Mutating a minibinder against a DUF3368 domain-containing protein

Starting design, 74 residues: FPWNDDDNLEKYFLDRLAEVEKIEDKKERKRRKRELFLILYEVMIEVYDRQGPESEQYKGLKRAVMIVYKVMRQ

Target, a DUF3368 domain-containing protein: MTIVLNSTPLIYLAKVGLISMIEETGDDLLIPGLVFDEVVTVGKQRGDADSFIIEECIKRGTIKIEDPASKFIGFESEIHAAERDVMALAREYKCIAIIDDGIAREIGEMCNVDVHGTFYLIFQAIRRGSLSKQESVEKMSEMIRKGWRIGSEQYIKFLELIDEI

Computed backbone of the complex, before any changes:
Amino acid sequence: MTIVLNSTPLIYLAKVGLISMIEETGDDLLIPGLVFDEVVTVGKQRGDADSFIIEECIKRGTIKIEDPASKFIGFESEIHAAERDVMALAREYKCIAIIDDGIAREIGEMCNVDVHGTFYLIFQAIRRGSLSKQESVEKMSEMIRKGWRIGSEQYIKFLELIDEI
Amino acid sequence: FPWNDDDNLEKYFLDRLAEVEKIEDKKERKRRKRELFLILYEVMIEVYDRQGPESEQYKGLKRAVMIVYKVMRQ
């Protein structure tokens, strides 16, 4: 299965040590060049430790860089170029795009892109048994402390859903 | 979806939106708006591919896409 990742999910999963969790699935992990630029190129200039973690994943071949063959057309004022490339690539592969921005997710859904947030990856890891419910709460709290923006309603929904598994 | 360079595609899709808005059943109205959006968006892509981002047909379709998008969010 293929998964296309936007910058924010990739950064925060790396910051809390959860990248290995998604690598273990054996899924093909793709990022467009604009996501690479944000996460690795700019991140290394800032000295962000997560940038080096992600670069090593790319060197190992567990994360691959690929630009979409065609653009995601329209919504240029509403969705950043990197996010549009993520959605275009996901549409080409008919696979999941991982994007946390609410407007981008709404538009992607309207345009029949299979868009999910970082929560989706965490839920799948719990369902597979590669992440405990307790560890997921701890890691998510750590992501929030490190700057990951999530609304209170989304956080409450996450807690409800993991109680149900 | 058949279309010609001379068609007023913006008007066509906005007229269809007005027809869909008259549907009494809320569930069916929502479903029909989503169907209209997908056709409209697909046509916009076709026009972009054939005529480019500066064409008046593309610009009109882009306006129609934004109007339908905003109506769907209500």
């Amino acid at each position: 299965m293929t998964i296309v990742l936007n910058s924010t999910p990739l950064i925060y999963l790396a910051k809390v040590g959860l990248i290995s969790m998604i690598e273990e699935t054996g899924d093909d992990l793709l990022i467009p060049g604009l996501v690479f630029d944000e996460v690795v190129t700019v991140g290394k200039q800032r000295g962000d430790a997560d940038s080096f973690i992600i670069e090593e994943c790319i060197k190992r071949g567990t994360i691959k860089i690929e630009d979409p063959a065609s653009k995601f057309i329209g919504f240029e004022s509403e969705i950043h170029a990197a996010e549009r490339d993520v959605m275009a690539l996901a549409r080409e592969y008919k696979c999941i795009a991982i994007i946390d921005d609410g407007i981008a997710r709404e538009i992607g859904e309207m345009c029949n892109v299979d868009v999910h947030g970082t929560f989706y990856l965490i839920f799948q890891a719990i369902r597979r048994g590669s992440l405990s419910k307790q560890e997921s709460v701890e890691k998510m709290s750590e992501m929030i402390r490190k700057g990951w923006r999530i609304g209170s309603e989304q956080y409450i929904k996450f807690l409800e859903l993991i109680d149900e598994i | 979806f058949p279309w010609n360079d001379d068609d007023n595609l913006e008007k066509y899709f906005l007229d269809r939106l007005a027809e869909v808005e008259k549907i009494e059943d809320k569930k069916e109205r929502k479903r029909r708006k989503r169907e209209l959006f997908l056709i409209l968006y697909e046509v916009m892509i076709e026009v972009y591919d054939r005529q480019g981002p500066e064409s008046e047909q593309y610009k009109g379709l882009k306006r129609a896409v934004m109007i339908v998008y905003k109506v769907m969010r209500q």

The starting design met the target with its second and third helices. From helix 2, Tyr41 hydrogen-bonded to the backbone of target Ile73, a loop residue whose side chain lay against the binder's Met44, Ile45, Tyr48 and Tyr58. Binder Phe37 and Tyr69 bridged from target Phe75, in the same loop, to a target helix bearing Met110. The binder's Arg34, Lys62 and Arg73 added polar contacts.

All structures and outcomes here were computed, and none was tested by experiment. Each step mutated the best binder so far, the incumbent, and was compared with it.

Step 1. Quick pass on Arg34→Tyr with Lys62→Tyr: predicted to hurt binding. Tyr34 kept the hydrogen bond to target Asn112 but exchanged one to the Glu109 backbone for contact with Met110. Tyr62, in helix 3, gave up the salt bridge to target Glu76, instead touching Gly74 and hydrogen-bonding to the Phe75 backbone. The new contacts apparently did not repay the losses, and the starting design remained the incumbent.

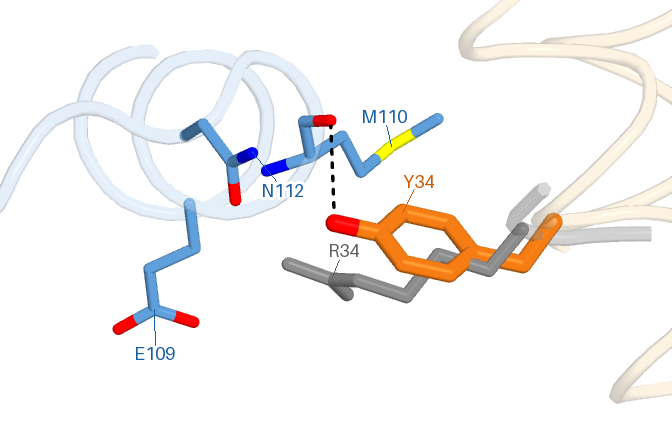
Arg34→Tyr near target Glu109, Met110 and Asn112, with the old side chain gray, the new one orange and target residues blue. The close-ups each come from a single predicted structure, whose polar contacts are dashed; the discussion ignores those that don't recur across predictions.

Step 2. I'd call Phe37→Leu with Met72→Arg a heavy loser for predicted binding. Phe37 had rested against target Phe75, Met110 and Cys111, and Met72, in helix 3, against Met110. The variant could not be placed reliably on the target. A smaller side chain and a new charge may both have suited this nonpolar patch poorly.

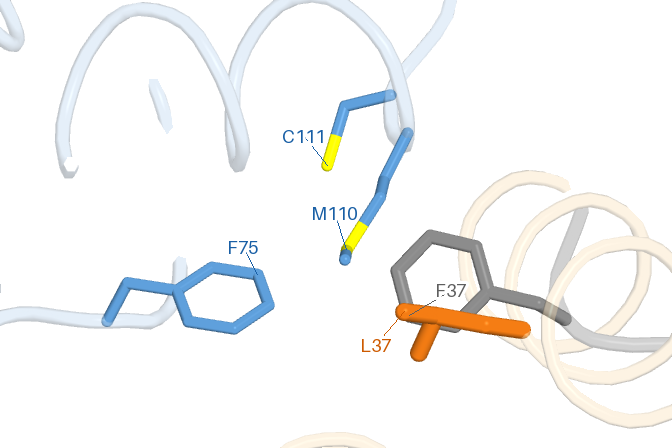
Phe37→Leu with target Phe75, Met110 and Cys111.

Step 3. Summary for Tyr58→His, Val65→Phe and Met72→Phe: a large predicted setback. The original helix 3 residues had touched target Ile73, Phe75 and Met110, respectively. No dependable binding geometry emerged. Rings replacing valine and flexible methionine might have crowded the interface, although the more polar histidine could also have contributed.

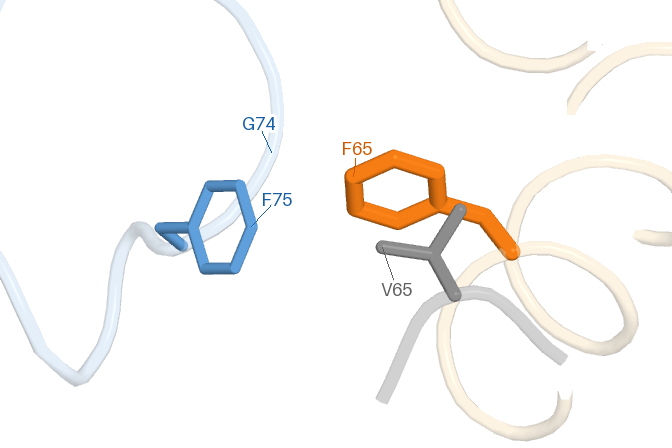
Val65→Phe beside target Gly74 and Phe75.

Step 4. With Leu38→Met, Tyr41→Phe and Arg73→Tyr, the variant's modelled affinity was far lower than the incumbent's. Leu38, in helix 2, had only grazed target Met110 and Asn112. Phenylalanine lacked the hydroxyl with which Tyr41 had bonded to the target's Ile73 backbone, and tyrosine could not reproduce Arg73's salt bridge to target Glu106. Either loss might have mattered, but the complex was too uncertain to show new contacts.

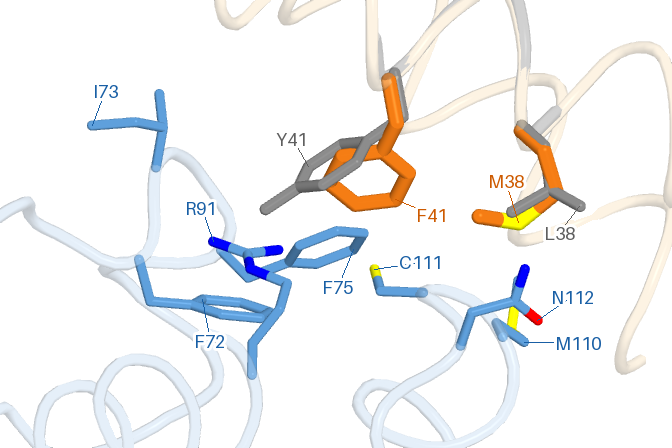
Tyr41→Phe and Leu38→Met, overlaid on the earlier design's pose, near target Ile73, Phe75, Cys111 and Asn112.

Step 5. Quick pass on Arg34→Lys with Leu38→Gln: seemed binding-neutral in the prediction. Lys34 lost arginine's hydrogen bonds to target Glu109 and Asn112, while the amide of Gln38 picked up one to Asn112. Either this compensated or bonds at this edge counted for little. The incumbent stayed.

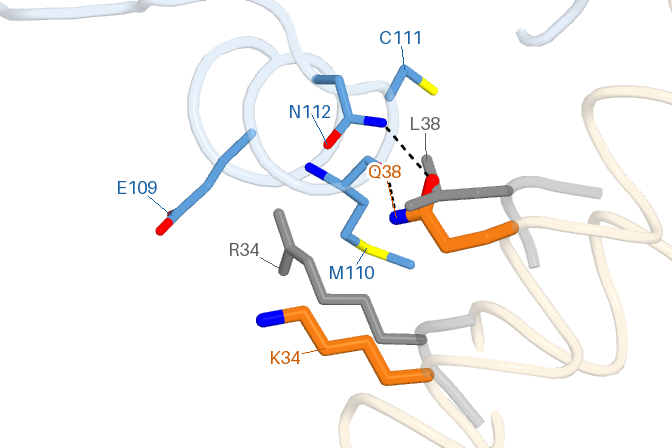
Leu38→Gln and Arg34→Lys near target Glu109, Met110, Cys111 and Asn112.

Step 6. I'd call Tyr48→Phe with Arg73→Tyr a loser for modelled binding. Phe48 still lay against target Ile73. Tyr73, near the binder's C-terminus, touched target Glu106 and Met110 but had no charge to pair with the glutamate. The lost salt bridge was a plausible cause, though the missing hydroxyl at 48 could not be excluded.

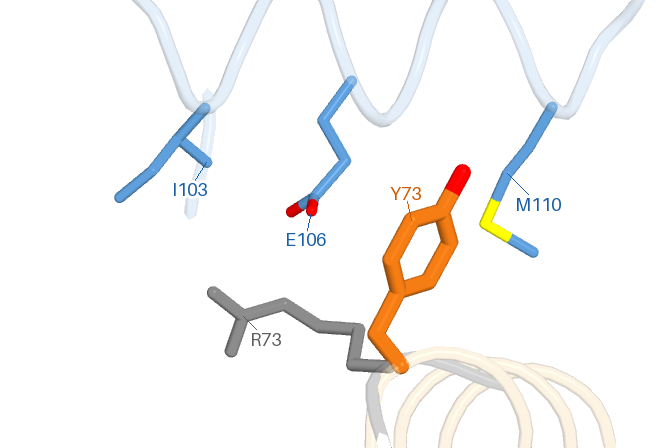
Arg73→Tyr with target Ile103, Glu106 and Met110.

Step 7. Summary for Tyr41→Phe and Lys62→Gln: a severe computed setback. The pair removed the hydroxyl serving the target's Ile73 backbone and the charge serving its Glu76, and no trustworthy complex was found. Tyr41→Phe had now appeared in two such failures, suggesting that the hydroxyl helped locate the binder on the loop, although it was never removed alone.

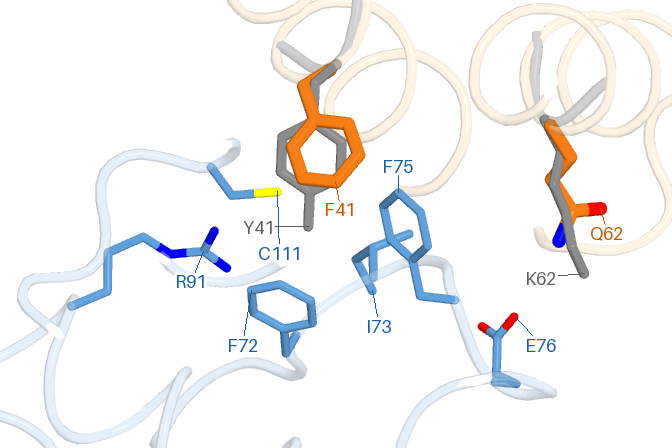
Tyr41→Phe and Lys62→Gln, superposed on the earlier design's pose, near target Ile73, Phe75, Glu76 and Cys111.

Step 8. For Tyr48→Phe with Val65→Ile, expected affinity was lower than the incumbent's. Phe48 still met target Ile73, and Ile65 still met target Phe75, so the contacts did not explain the decline. Sharing Tyr48→Phe with step 6 cast some suspicion on that mutation, but isoleucine's extra carbon might also have fitted poorly.

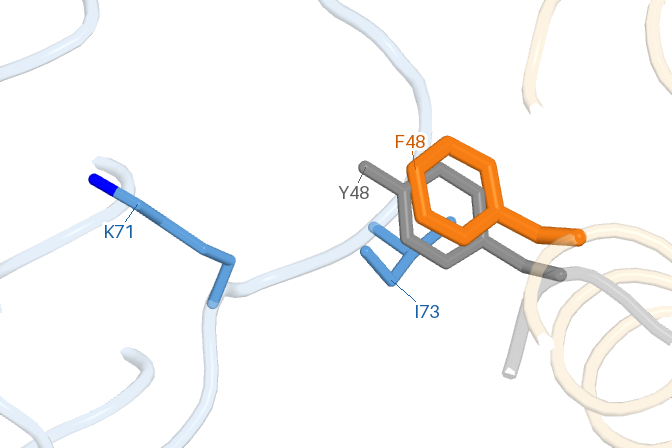
Tyr48→Phe beside target Lys71 and Ile73.

Step 9. Quick pass on Phe1→Leu, Lys33→Arg and Arg34→Ala: predicted to help binding. Position 1, at the N-terminus, and position 33, in helix 2, had no lasting contact with the target before or after. Ala34 dropped the hydrogen bonds to target Glu109 and Asn112, and binder Tyr69 lost its bond to target Glu106. These losses offered no explanation for the gain, though they showed that Arg34 was dispensable here. All three mutations entered the new incumbent.

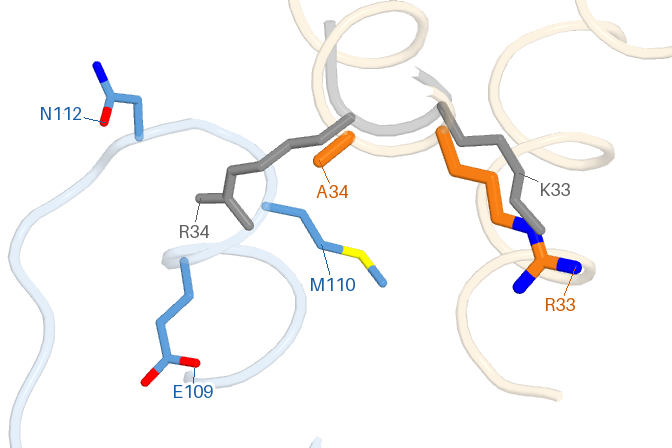
Arg34→Ala and Lys33→Arg near target Glu109, Met110 and Asn112.

Step 10. I'd call Glu46→Gln with Val68→Phe a winner for predicted binding. Neither position, in helices 2 and 3 respectively, engaged the target consistently in either form. Elsewhere, binder Lys62 gained contact with target Gly74, while binder Tyr58 eased away from target Ile73. The benefit may have been indirect, perhaps through a shift in how the helices sat. Both mutations were carried forward.

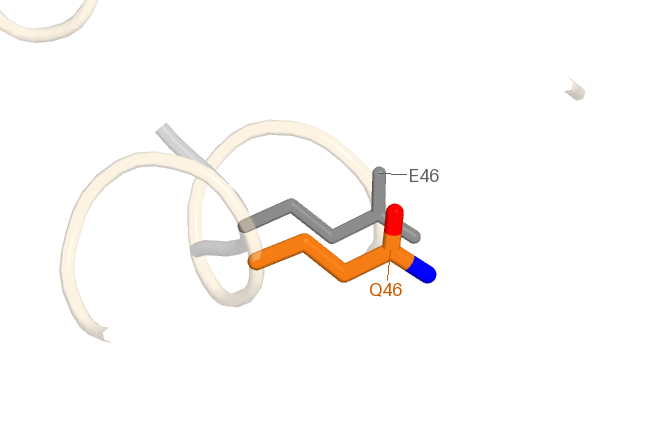
Glu46→Gln, with no target residue near enough to be drawn.

Step 11. Summary for Phe37→Val, Ile45→Met and Tyr69→Val: a major predicted setback. Ile45 had touched target Ile73, while Phe37 and Tyr69 together had covered target Phe75, Ile107, Met110 and Cys111. The variant found no convincing placement. Valines in place of both rings probably left too little bulk to span the target's loop and helix.

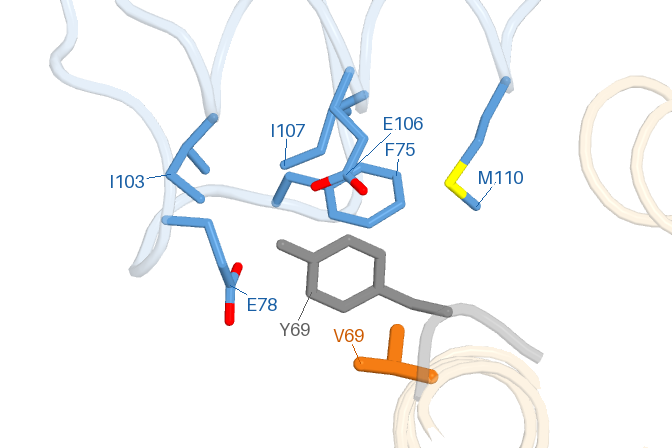
Tyr69→Val, laid over the earlier design's pose, among target Phe75, Glu78, Glu106, Ile107 and Met110.

Step 12. With Lys62→Thr and Arg73→His, computed affinity fell far below the incumbent's. Short Thr62 no longer reached target Gly74 or Glu76, and His73 touched target Glu106 and Met110 without forming a salt bridge. Binder Tyr41 and Tyr58 gained contacts around target Ile73 and Gly74, but binder Leu38 left target Cys111 and binder Tyr69 left target Phe75. Losing both salt bridges may have let the binder slip from its seat.

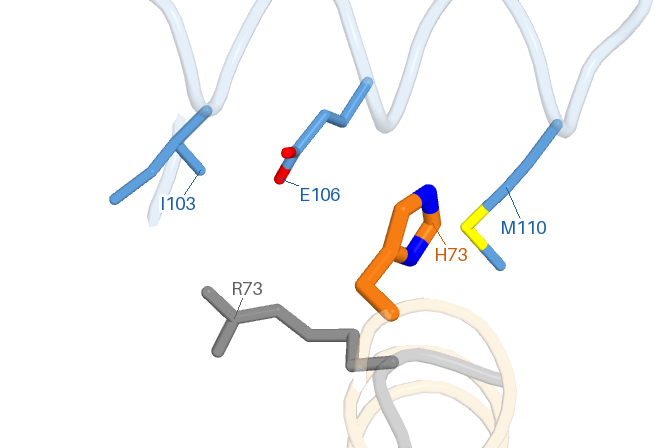
Arg73→His with target Ile103, Glu106 and Met110.

Step 13. Quick pass on Phe37→Val, Ile45→Val and Tyr58→Val: predicted to hurt binding badly. Val37 kept target Met110 but lost Phe75 and Cys111. Val45 still met target Ile73, while Val58 lost tyrosine's faint touch on the loop. Binder Leu38 gained target Asn112, but the binder's Lys62, Met72 and Arg73 all shed packing contacts. Underfilling at 37 was the most visible defect, though all three side chains had shrunk.

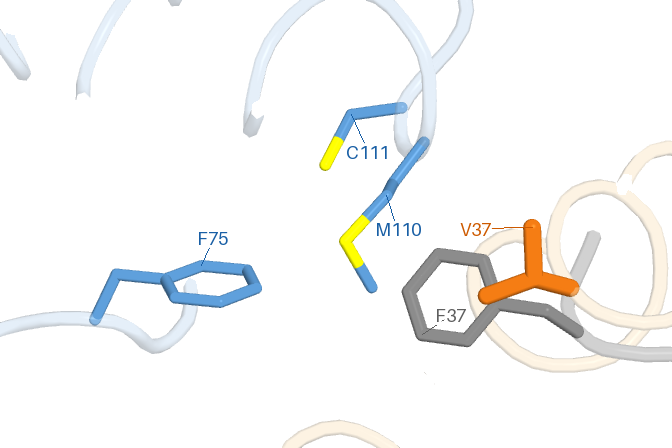
Phe37→Val with target Phe75, Met110 and Cys111.

Step 14. I'd call Phe37→Ile with Met72→Tyr a loser by a wide margin for modelled binding. Like valine, Ile37 reached only target Met110. Tyr72 kept Met110, added target Glu106 and Glu109, and hydrogen-bonded to the latter. Binder Tyr41 and Tyr69 also gained contacts, while the binder's Leu38, Lys62 and Arg73 lost some. Extra contacts at the rim apparently could not replace an aromatic ring at the centre.

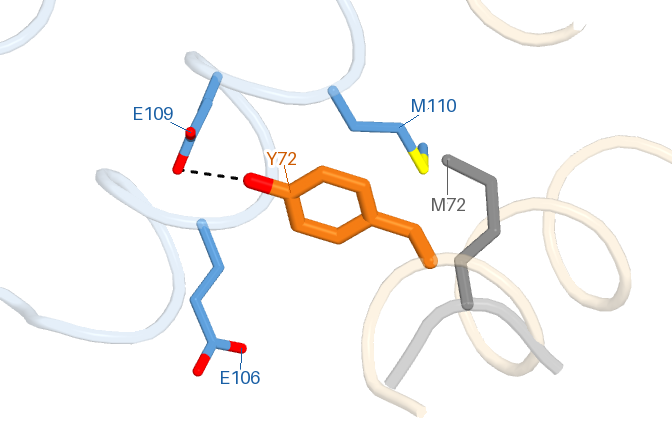
Met72→Tyr along target Glu106, Glu109 and Met110.

Step 15. Summary for Phe37→Glu and Tyr48→Met: a steep predicted setback. Rings that had covered the target's Phe75 patch and its Ile73 were both removed, and the binder's position became uncertain. Burying a carboxylate among target Phe75, Met110 and Cys111 would probably have been costly, since it would shed water without gaining a positive partner.

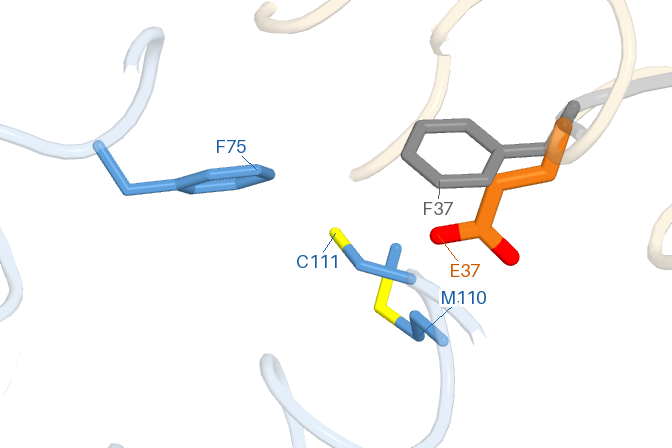
Phe37→Glu, overlaid on the earlier design's pose, with target Phe75, Met110 and Cys111.

Step 16. For Leu38→Val with Tyr41→Met, expected affinity was much lower than the incumbent's. Both original residues had touched target Cys111, and the variant gave no credible complex. Methionine offered neither Tyr41's ring nor its hydroxyl for the target's Ile73 backbone, consistent with steps 4 and 7. Shortening residue 38 may have added to the loss.

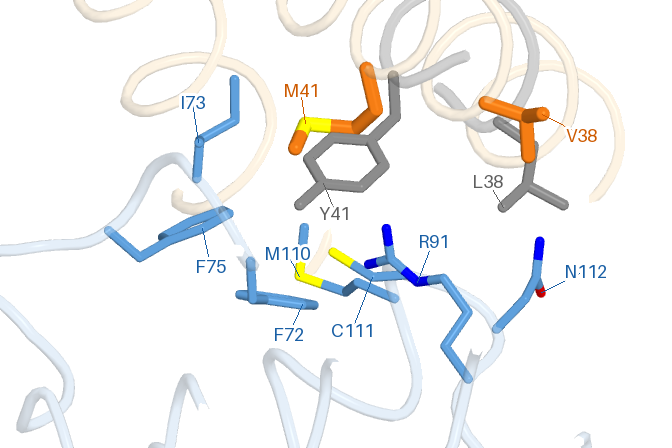
Tyr41→Met and Leu38→Val near target Ile73, Phe75, Met110 and Cys111.

Step 17. Quick pass on Lys62→His with Ala64→Val: seemed to help binding in the model. His62 gave up the salt bridge to target Glu76 but stayed against Gly74 and added a hydrogen bond to its backbone. Position 64, in helix 3, remained out of contact. Binder Tyr69 gained target Glu78, and binder Arg73 loosened against target Glu106 while keeping its salt bridge. A compact polar ring may suit glycine's exposed backbone; the larger tyrosine in step 1 had bonded to target Phe75 instead. Credit could not be divided, and both mutations joined the incumbent.

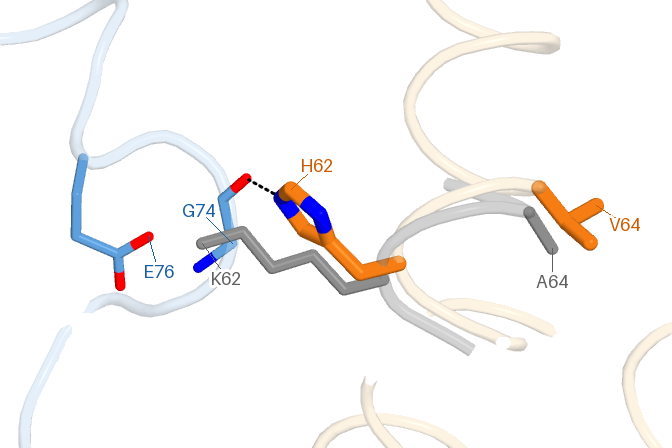
Lys62→His and Ala64→Val near target Gly74 and Glu76.

Step 18. I'd call Phe37→Ala, Tyr58→Phe and Phe68→Tyr a heavy loser for computed binding. Tyr58 had only brushed target Ile73 and Gly74, and Phe68 target Met110. The variant could not be positioned with any certainty. Alanine's methyl group presumably left the space among target Phe75, Met110 and Cys111 empty, a likelier cause than the hydroxyl changes at the edges.

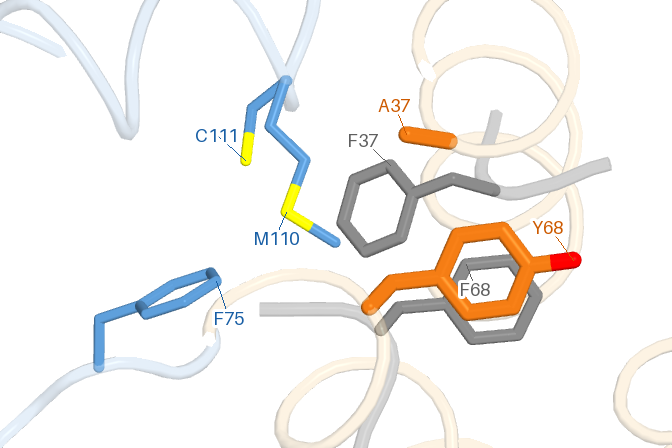
Phe37→Ala and Phe68→Tyr near target Phe75, Met110 and Cys111.

The best design overall came from step 17 and carried Phe1→Leu, Lys33→Arg, Arg34→Ala, Glu46→Gln, Lys62→His, Ala64→Val and Val68→Phe. It was predicted to bind far better than the starting design, with a confidently modelled interface.

Final design: LPWNDDDNLEKYFLDRLAEVEKIEDKKERKRRRAELFLILYEVMIQVYDRQGPESEQYKGLHRVVMIFYKVMRQ

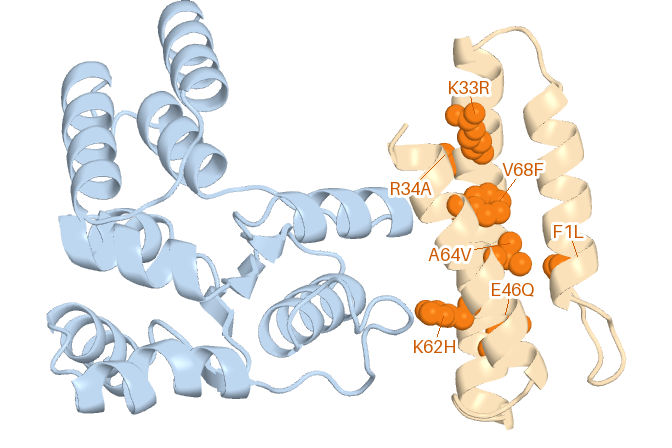
The whole final complex, with the target pale blue, the binder pale orange and side chains that differ from the start shown as orange spheres.

The predictions favored a binder that filled the nonpolar surface between the target's Ile73–Phe75 loop and its Met110 helix. Binder Phe37 and Tyr69 supplied the bridging rings, supported by Leu38 at target Cys111, Val65 and Met66 at target Phe75, and Met72 at target Met110. The binder's Met44, Ile45 and Tyr48 covered target Ile73.

The favored polar groups were the binder's Tyr41 hydroxyl for the target's Ile73 backbone, its His62 for the Gly74 backbone, and its positively charged Arg73 for Glu106. The salt bridge to target Glu76 and the hydrogen bonds to target Glu109 and Asn112 could be given up, and positions with little direct contact were worth varying.

The predictions argued most consistently against smaller or charged residues at binder position 37 and against losing the tyrosine at 41. They also disfavored variants that enlarged Val65, removed the charge at 73, or replaced Tyr48 or Met72. Because no mutation was made alone, each preference remained an inference from combined changes.